The target is the RNA polymerase sigma-24 subunit (ECF subfamily) from Odoribacteraceae.

Target sequence: MDLIAAVNKKDYKLFGAFFRENFPFLVMFADKYVNDMDMAADIAQEAFIQLWRFEGEFVSPEKVKGFLYTTARNLALNHIKHNQIVDEHLRLQEKDSVLFFRNQIIEEETYQLVHKAVEQLPKQSCKIIQLSLQGYSNQEIADQLNISINSVRTLKQSAYKKLRGILKEHFYLLPLMLKMNFF

Starting minibinder: MSKIEKMQKKMSKIVDEVEDAIDEVLEEADEDRKKDIKEKAGLAYIKAIGKFTVEEVIEAVKNGDLSILD

Predicted structure:
Amino acid sequence: MDLIAAVNKKDYKLFGAFFRENFPFLVMFADKYVNDMDMAADIAQEAFIQLWRFEGEFVSPEKVKGFLYTTARNLALNHIKHNQIVDEHLRLQEKDSVLFFRNQIIEEETYQLVHKAVEQLPKQSCKIIQLSLQGYSNQEIADQLNISINSVRTLKQSAYKKLRGILKEHFYLLPLMLKMNFF
Amino acid sequence: MSKIEKMQKKMSKIVDEVEDAIDEVLEEADEDRKKDIKEKAGLAYIKAIGKFTVEEVIEAVKNGDLSILD
């Protein structure tokens, strides 16, 4: 898709396609901050409004996505700061907004990279990795899919080999995201 | 179906309906009106998701009253 034409020339059909594909990812990104899917959807909507109304020109697709995710993060952080009744202990009052800003700009691109790689796997391997990303143990996955735990292990090992080939230098992101329970 | 895939499917329906309404209005619009519609077309997609229903956005587009998109 020609993302530059979608936003710089305001081609509404290209913009519609971009919006359709990326709005759900932006919602999931915002939800990591606010833990409120309705609020996350509102944040993602406002970020897309600001993208559409942006009066400059973007030089690359990466800059478009960077603007979008930076805008969504700033909106989410303003919501947290404005709403002073934060779920402080279980829901993590401690996130320093400065460190959070610095570390989060690329985070959603990272999620999209891993997610797209996992979707290239055969259906059963894809499901196993997705459940692993949600924090399920091999035994829990075996029970949920009604297969043996040895089958889970074998399919998981095969999936990791394929993902190493697909992700290449980015393969380290998979163990990191497994630790963080991103699904 | 993953959460993202479920949202993308729902999004696809909304985007298609809004786009069809925009195409219909543009087909009959003069050049000044085409320019106004195209400048606001992205907002029609976006606002159909949240504050307004798809039907409200489509009606606004078809009636030529794009002020609700501002």

All structures and binding effects here are model predictions, not experimental findings.

Is K3P+I49L a favourable change for binding? The prediction is neutral, so the starting design remains the parent. In the binder's first helix, Pro3 gives up the contact Lys3 makes with target Met28. In its second, Leu49 covers target Phe19 and Phe23 just as isoleucine does.

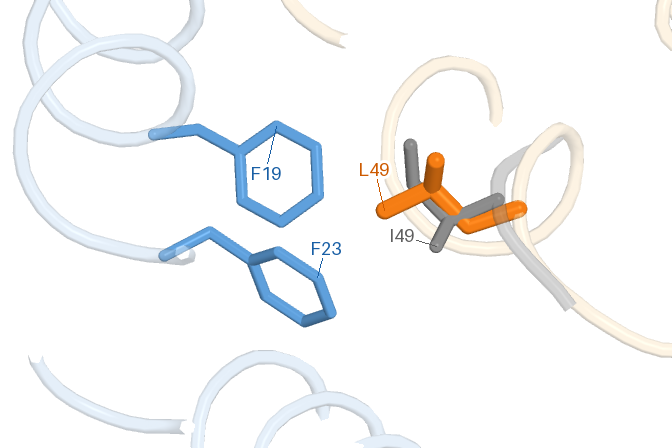
I49L beside target Phe19 and Phe23, with the old side chain gray, the new one orange and target residues blue. Each close-up shows one of several predicted models, with close polar atoms joined by dashes; a bond that most other predictions lack is treated as absent in the text.

Where does D70K land relative to the parent? On par in the model, and it is set aside. The binder's last residue hydrogen-bonds to target Arg53 through its backbone, which may be why reversing the side chain's charge matters little.

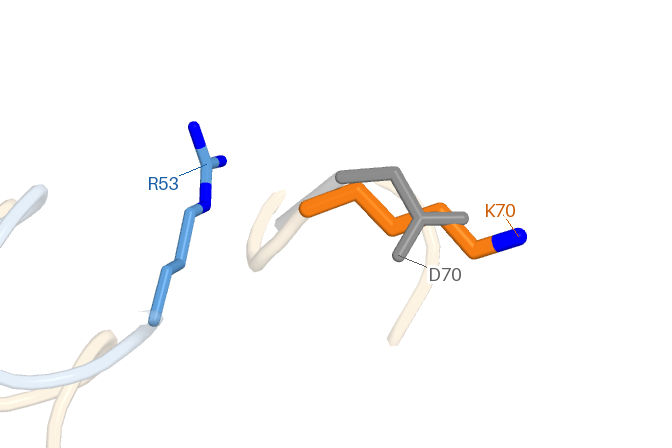
D70K near target Arg53.

True or false: L43M+L69V strengthens binding. False; predicted binding is essentially unchanged, and the parent stays. On the binder's second helix, Met43 keeps leucine's contacts with target Ile49 and Trp52 and also reaches Arg53. In the binder's tail, Val69 loses a faint contact with that arginine.

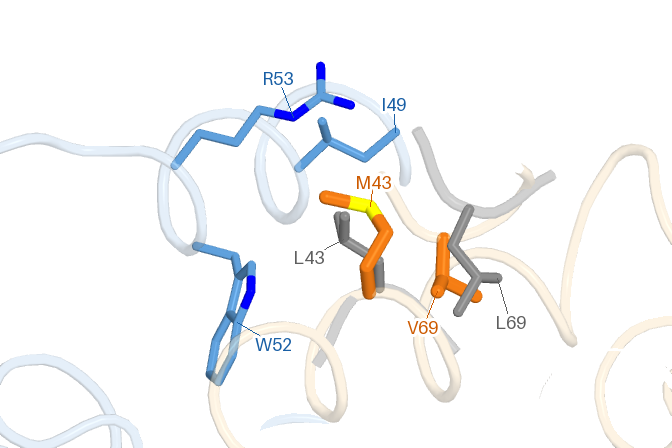
L43M+L69V with target Ile49, Trp52 and Arg53.

Could V15T+G50T give the binder a tighter hold? No, a looser hold is predicted, and both edits are dropped. Binder Val15 rests against target Gly16 and Arg20, whereas threonine hydrogen-bonds to Arg20. The binder's new loop residue Thr50 touches target Phe23 and hydrogen-bonds to Gln45. Meanwhile, binder Ser12 and Asp16 lose their bonds to Arg20, so the new interactions may not repay those lost.

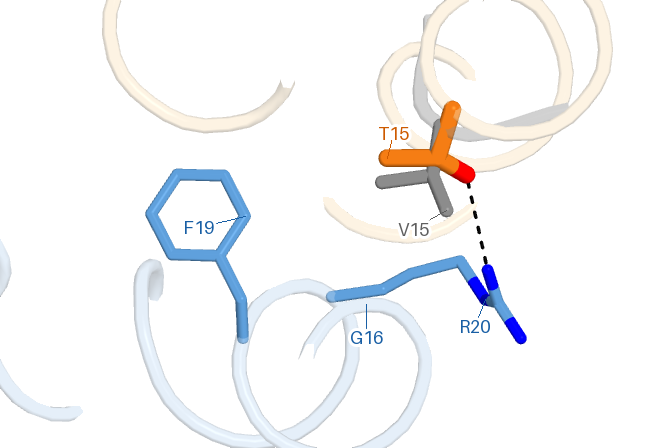
V15T among target Gly16, Phe19 and Arg20.

What does E39D+I46L do to target engagement? It probably weakens it, so the parent stays. Binder Asp39 preserves the backbone hydrogen bond to target Trp52. Binder Leu46 still sits among target Phe15, Phe19, Phe48 and Ile49, but no longer leans on Gln45. Leucine's different branching may fit less well, though the contacts change too little to settle the cause.

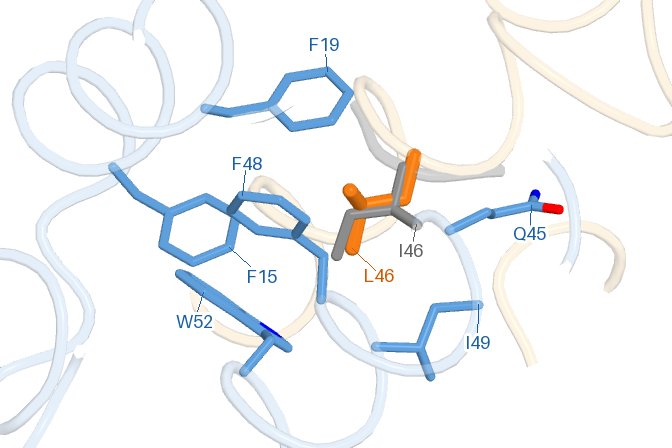
I46L among target Phe15, Phe19, Gln45, Phe48 and Ile49.

Does the E19I design lose affinity? No, it gains predicted affinity and becomes the parent. On the binder's first helix, Glu19 lies against target Lys13 without a salt bridge; isoleucine touches both Lys13 and Tyr12. Binder Val15 also gains contact with target Phe19, and binder Tyr45 with Phe15 and the Gly16 backbone. A nonpolar side chain plausibly suits the tyrosine ring and lysine's hydrocarbon stem better than a carboxylate does.

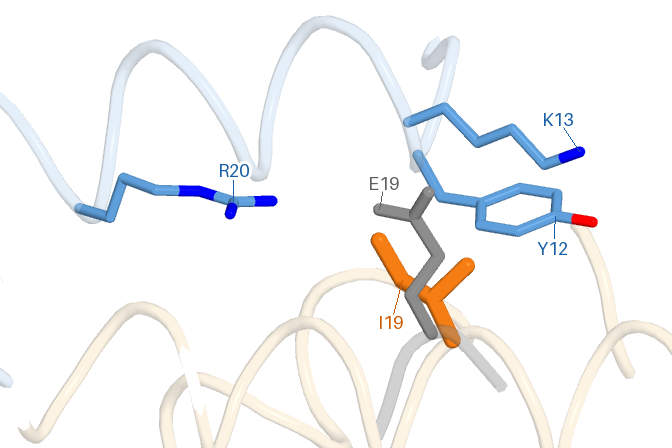
E19I with target Tyr12, Lys13 and Arg20.

Is M11L+I46V favourable for binding? It is modelled as neither helpful nor harmful, and is not kept. Binder Leu11 matches methionine's contacts with target Phe19, Arg20, Phe23 and Pro24. The smaller binder Val46 loses target Phe15 but retains Phe19, Phe48 and Ile49. Both sites seem to allow some variation in hydrophobic shape.

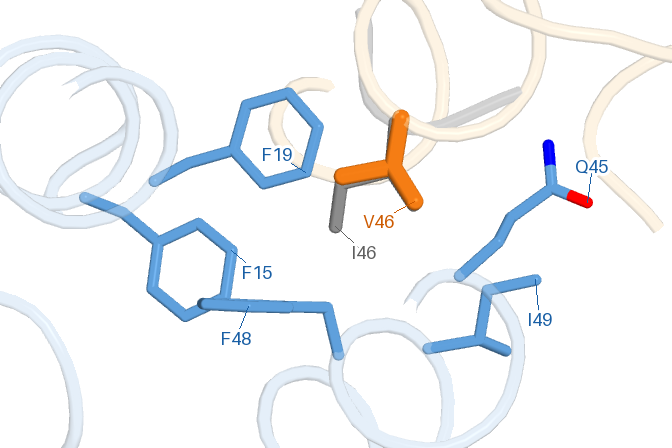
I46V near target Phe15, Phe19, Phe48 and Ile49, with the old binder overlaid on the new pose.

Where does G42R land against the parent? Far below it in the prediction, and it is discarded. Gly42, on the binder's second helix, just grazes target Tyr12 and Trp52. With arginine, the model finds no reliable binding arrangement, suggesting there is no room for a long, charged side chain.

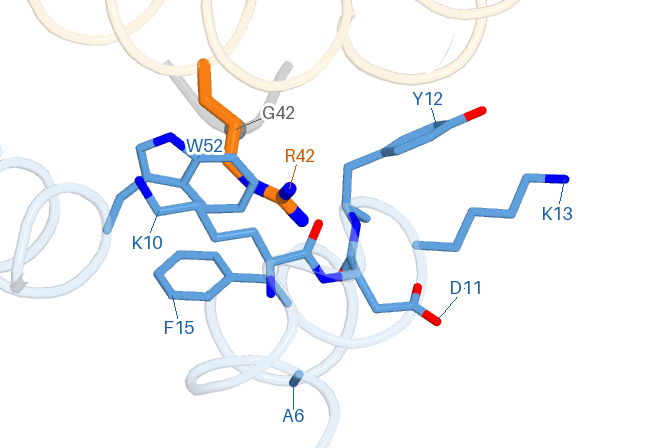
G42R overlaid on the parent's pose, near target Tyr12, Phe15 and Trp52.

True or false: K3R+I4M strengthens binding. False; computed binding hardly moves, and the parent stays. At the start of the binder's first helix, Arg3 keeps lysine's contacts with target Met28 and Met37, while Met4 keeps isoleucine's with Pro24, Phe25 and Met28. Both edits preserve the side chain's general chemistry.

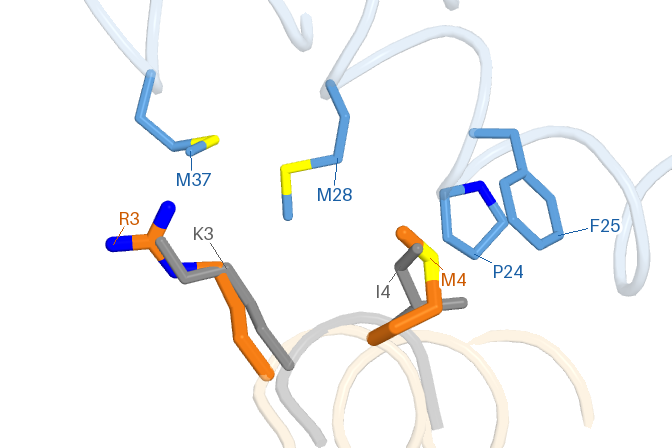
K3R+I4M with target Pro24, Phe25, Met28 and Met37.

Could Q8R tighten the hold? No, the modelled hold stays similar, and the edit is set aside. Like glutamine, arginine at this spot on the binder's first helix hydrogen-bonds to the backbone of target Glu21. It loses contact with Pro24 and forms no salt bridge.

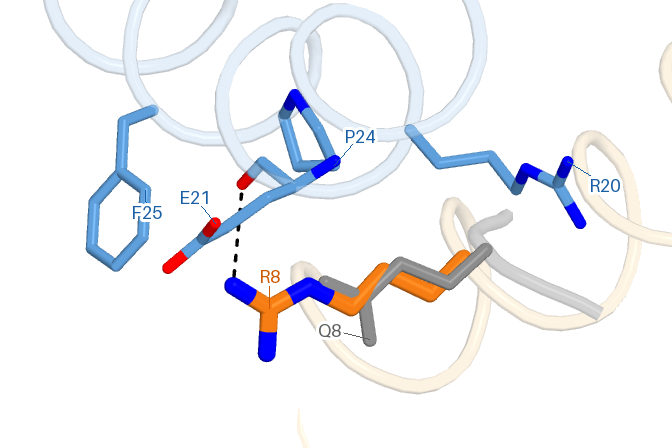
Q8R with target Arg20, Glu21, Pro24 and Phe25.

What does D36K+F52V do to engagement? It probably strengthens it, and this design becomes the parent. Neither binder position 36, in the second helix, nor 52, in a loop, touches the target consistently before or after. The contacts do not explain the gain.

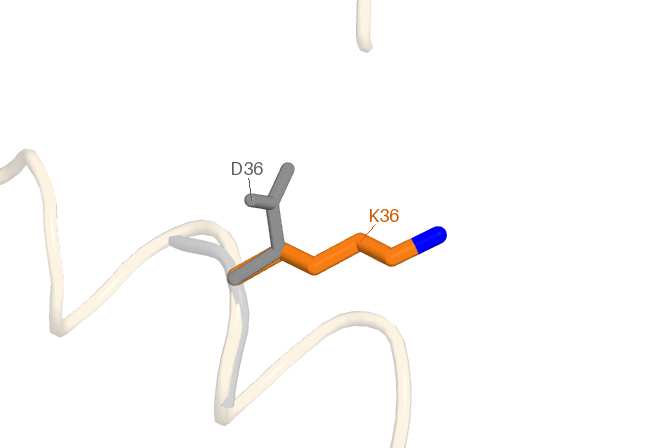
D36K, with no target residue close enough to be drawn.

Does the Q8R+D23S design lose affinity? No, predicted affinity rises, and both edits are carried forward. Binder Arg8 retains glutamine's hydrogen bond to the target Glu21 backbone and now forms a salt bridge with its side chain. Further along the helix, binder Ser23 keeps aspartate's hydrogen bond to target Tyr12 but gives up the salt bridge to Lys13. Q8R alone was neutral on an earlier parent, so the gain cannot be assigned to either edit.

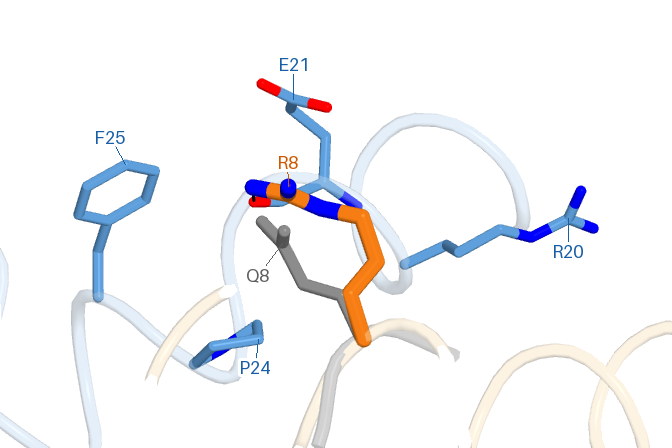
Q8R near target Glu21 and Pro24, with the old binder overlaid on the new pose.

Is K38M a favourable change? No, it is predicted to be strongly unfavourable, and is dropped. Lys38, on the binder's second helix, only brushes target Trp52, while methionine settles against Tyr12. That added hydrophobic contact does not explain the decline; the lost charge may matter.

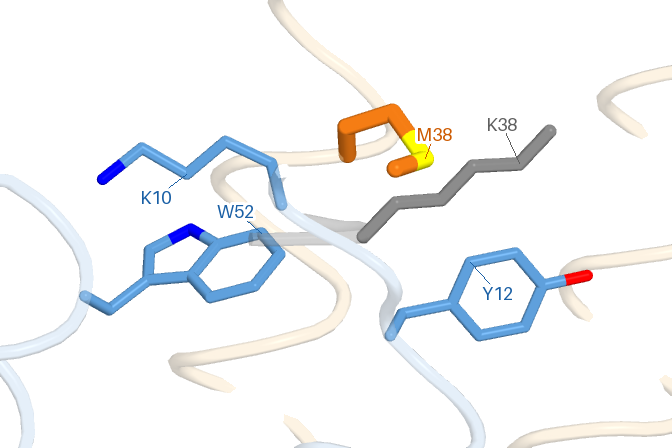
K38M near target Lys10, Tyr12 and Trp52, with the old binder overlaid on the new pose.

Where does K3R+A41M land? Far below the parent in the model, so it is not kept. In the parent, binder Lys3 touches target Met28, and binder Ala41 nestles against Tyr12 and Trp52. The edited binder cannot be placed reliably. Since K3R was tolerated alongside I4M, crowding by Met41 is the likelier cause.

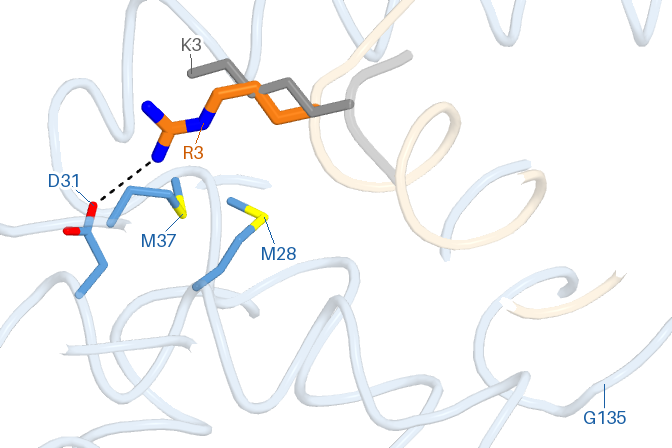
K3R with target Met28, Asp31 and Met37.

True or false: R8Y+V15E strengthens binding. False; predicted binding is much weaker, with no dependable arrangement, and the parent stays. Binder Tyr8 cannot replace arginine's salt bridge to target Glu21, and binder Glu15 puts a charge where valine meets target Gly16 and Phe19. Either could contribute, though both designs with a polar residue 15 fare worse.

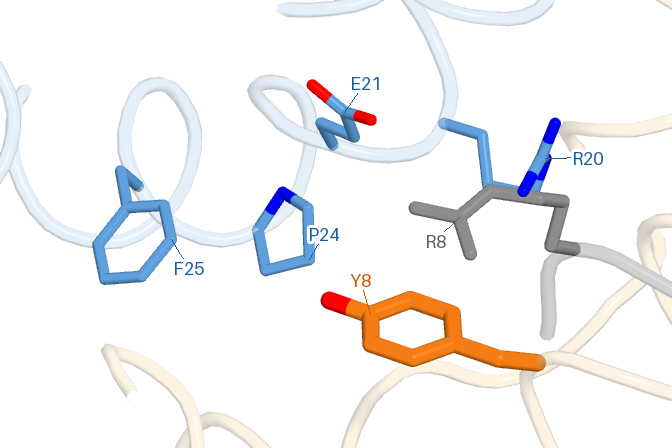
R8Y with target Arg20, Glu21, Pro24 and Phe25.

Could K38W+D70I give a tighter hold? No, a far looser one is expected, and both edits are dropped. Binder Lys38 and Asp70 only skim target Trp52 and Arg53, respectively, yet the edited complex is too uncertain to interpret. The K38M result casts suspicion on replacing that lysine with a hydrophobic residue.

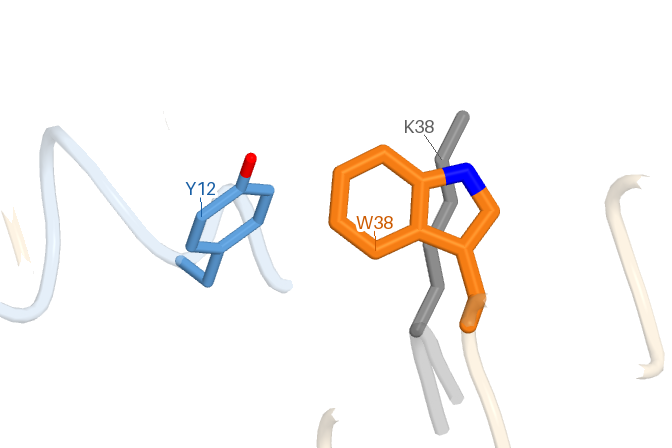
K38W overlaid on the parent's pose, beside target Tyr12.

What does M1I do to engagement? It probably weakens it greatly, so the parent stays. The binder's first residue loses a marginal contact with target Glu140, and binder Met7 parts from target Met28. These small changes do not account for so large a decline.

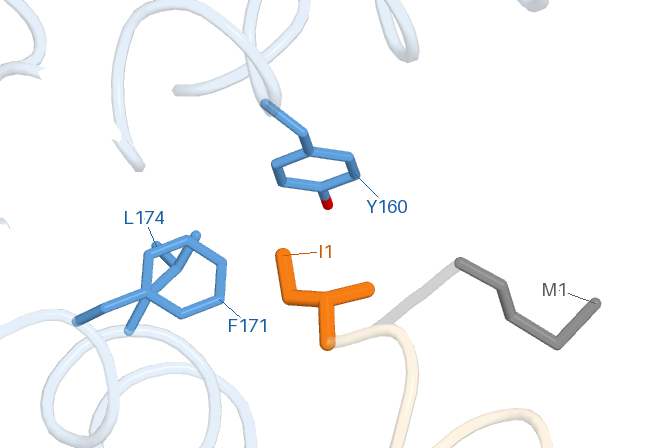
M1I near target Tyr160, Phe171 and Leu174, with the old binder overlaid on the new pose.

Does the L26M+A41D design lose affinity? Yes, much predicted affinity is lost, and it is discarded. Binder Leu26 and Ala41 both touch target Tyr12 in the parent, with Ala41 also meeting Trp52. No trustworthy arrangement emerges after the edits. Aspartate brings bulk and charge beside those rings, a plausible problem, although Met26 may contribute.

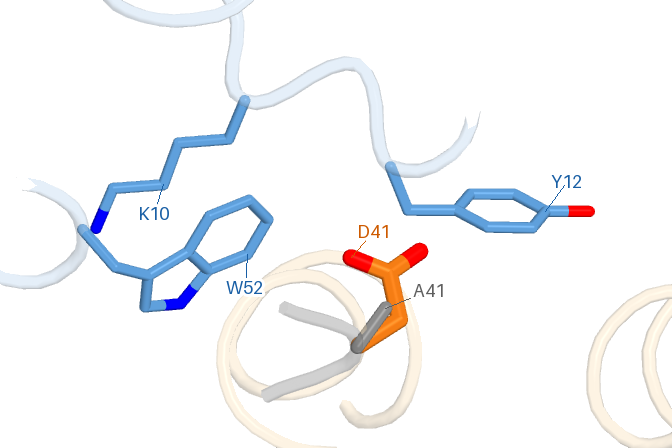
A41D overlaid on the parent's pose, near target Lys10, Tyr12 and Trp52.

The best design overall carries Q8R+E19I+D23S+D36K+F52V. It is predicted to bind far better than the start, with a confidently modelled interface.

Final sequence: MSKIEKMRKKMSKIVDEVIDAISEVLEEADEDRKKKIKEKAGLAYIKAIGKVTVEEVIEAVKNGDLSILD

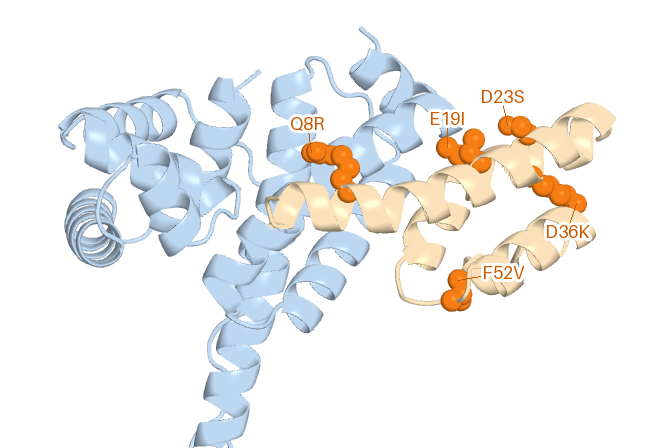
The final complex, with the target pale blue, the binder pale orange and side chains that differ from the start as orange spheres.

The predictions favor two helices that cover this target's aromatic surface with nonpolar side chains. Binder Ile4 and Met7 meet target Pro24 and Met28, while binder Met11, Val15, Tyr45, Ile46 and Ile49 surround target Phe19. Binder Leu43 covers target Ile49 and Trp52, and binder Ile19, Ile22 and Leu26 enclose target Tyr12. Isoleucine at 19 is the one gain traced to a single edit.

Polar residues complete the modelled interface: binder Arg8 pairs with target Glu21, binder Asp16 with target Arg20, and binder Ser23 with target Tyr12.

Near target Tyr12 and Trp52, the predictions favor keeping binder Gly42, and probably Ala41, small, and retaining Lys38. They also favor leaving Met1 alone, for unclear reasons. They argue against bulk or charge at binder positions 41 and 42 and, more tentatively, against a polar residue at 15 or leucine at 46.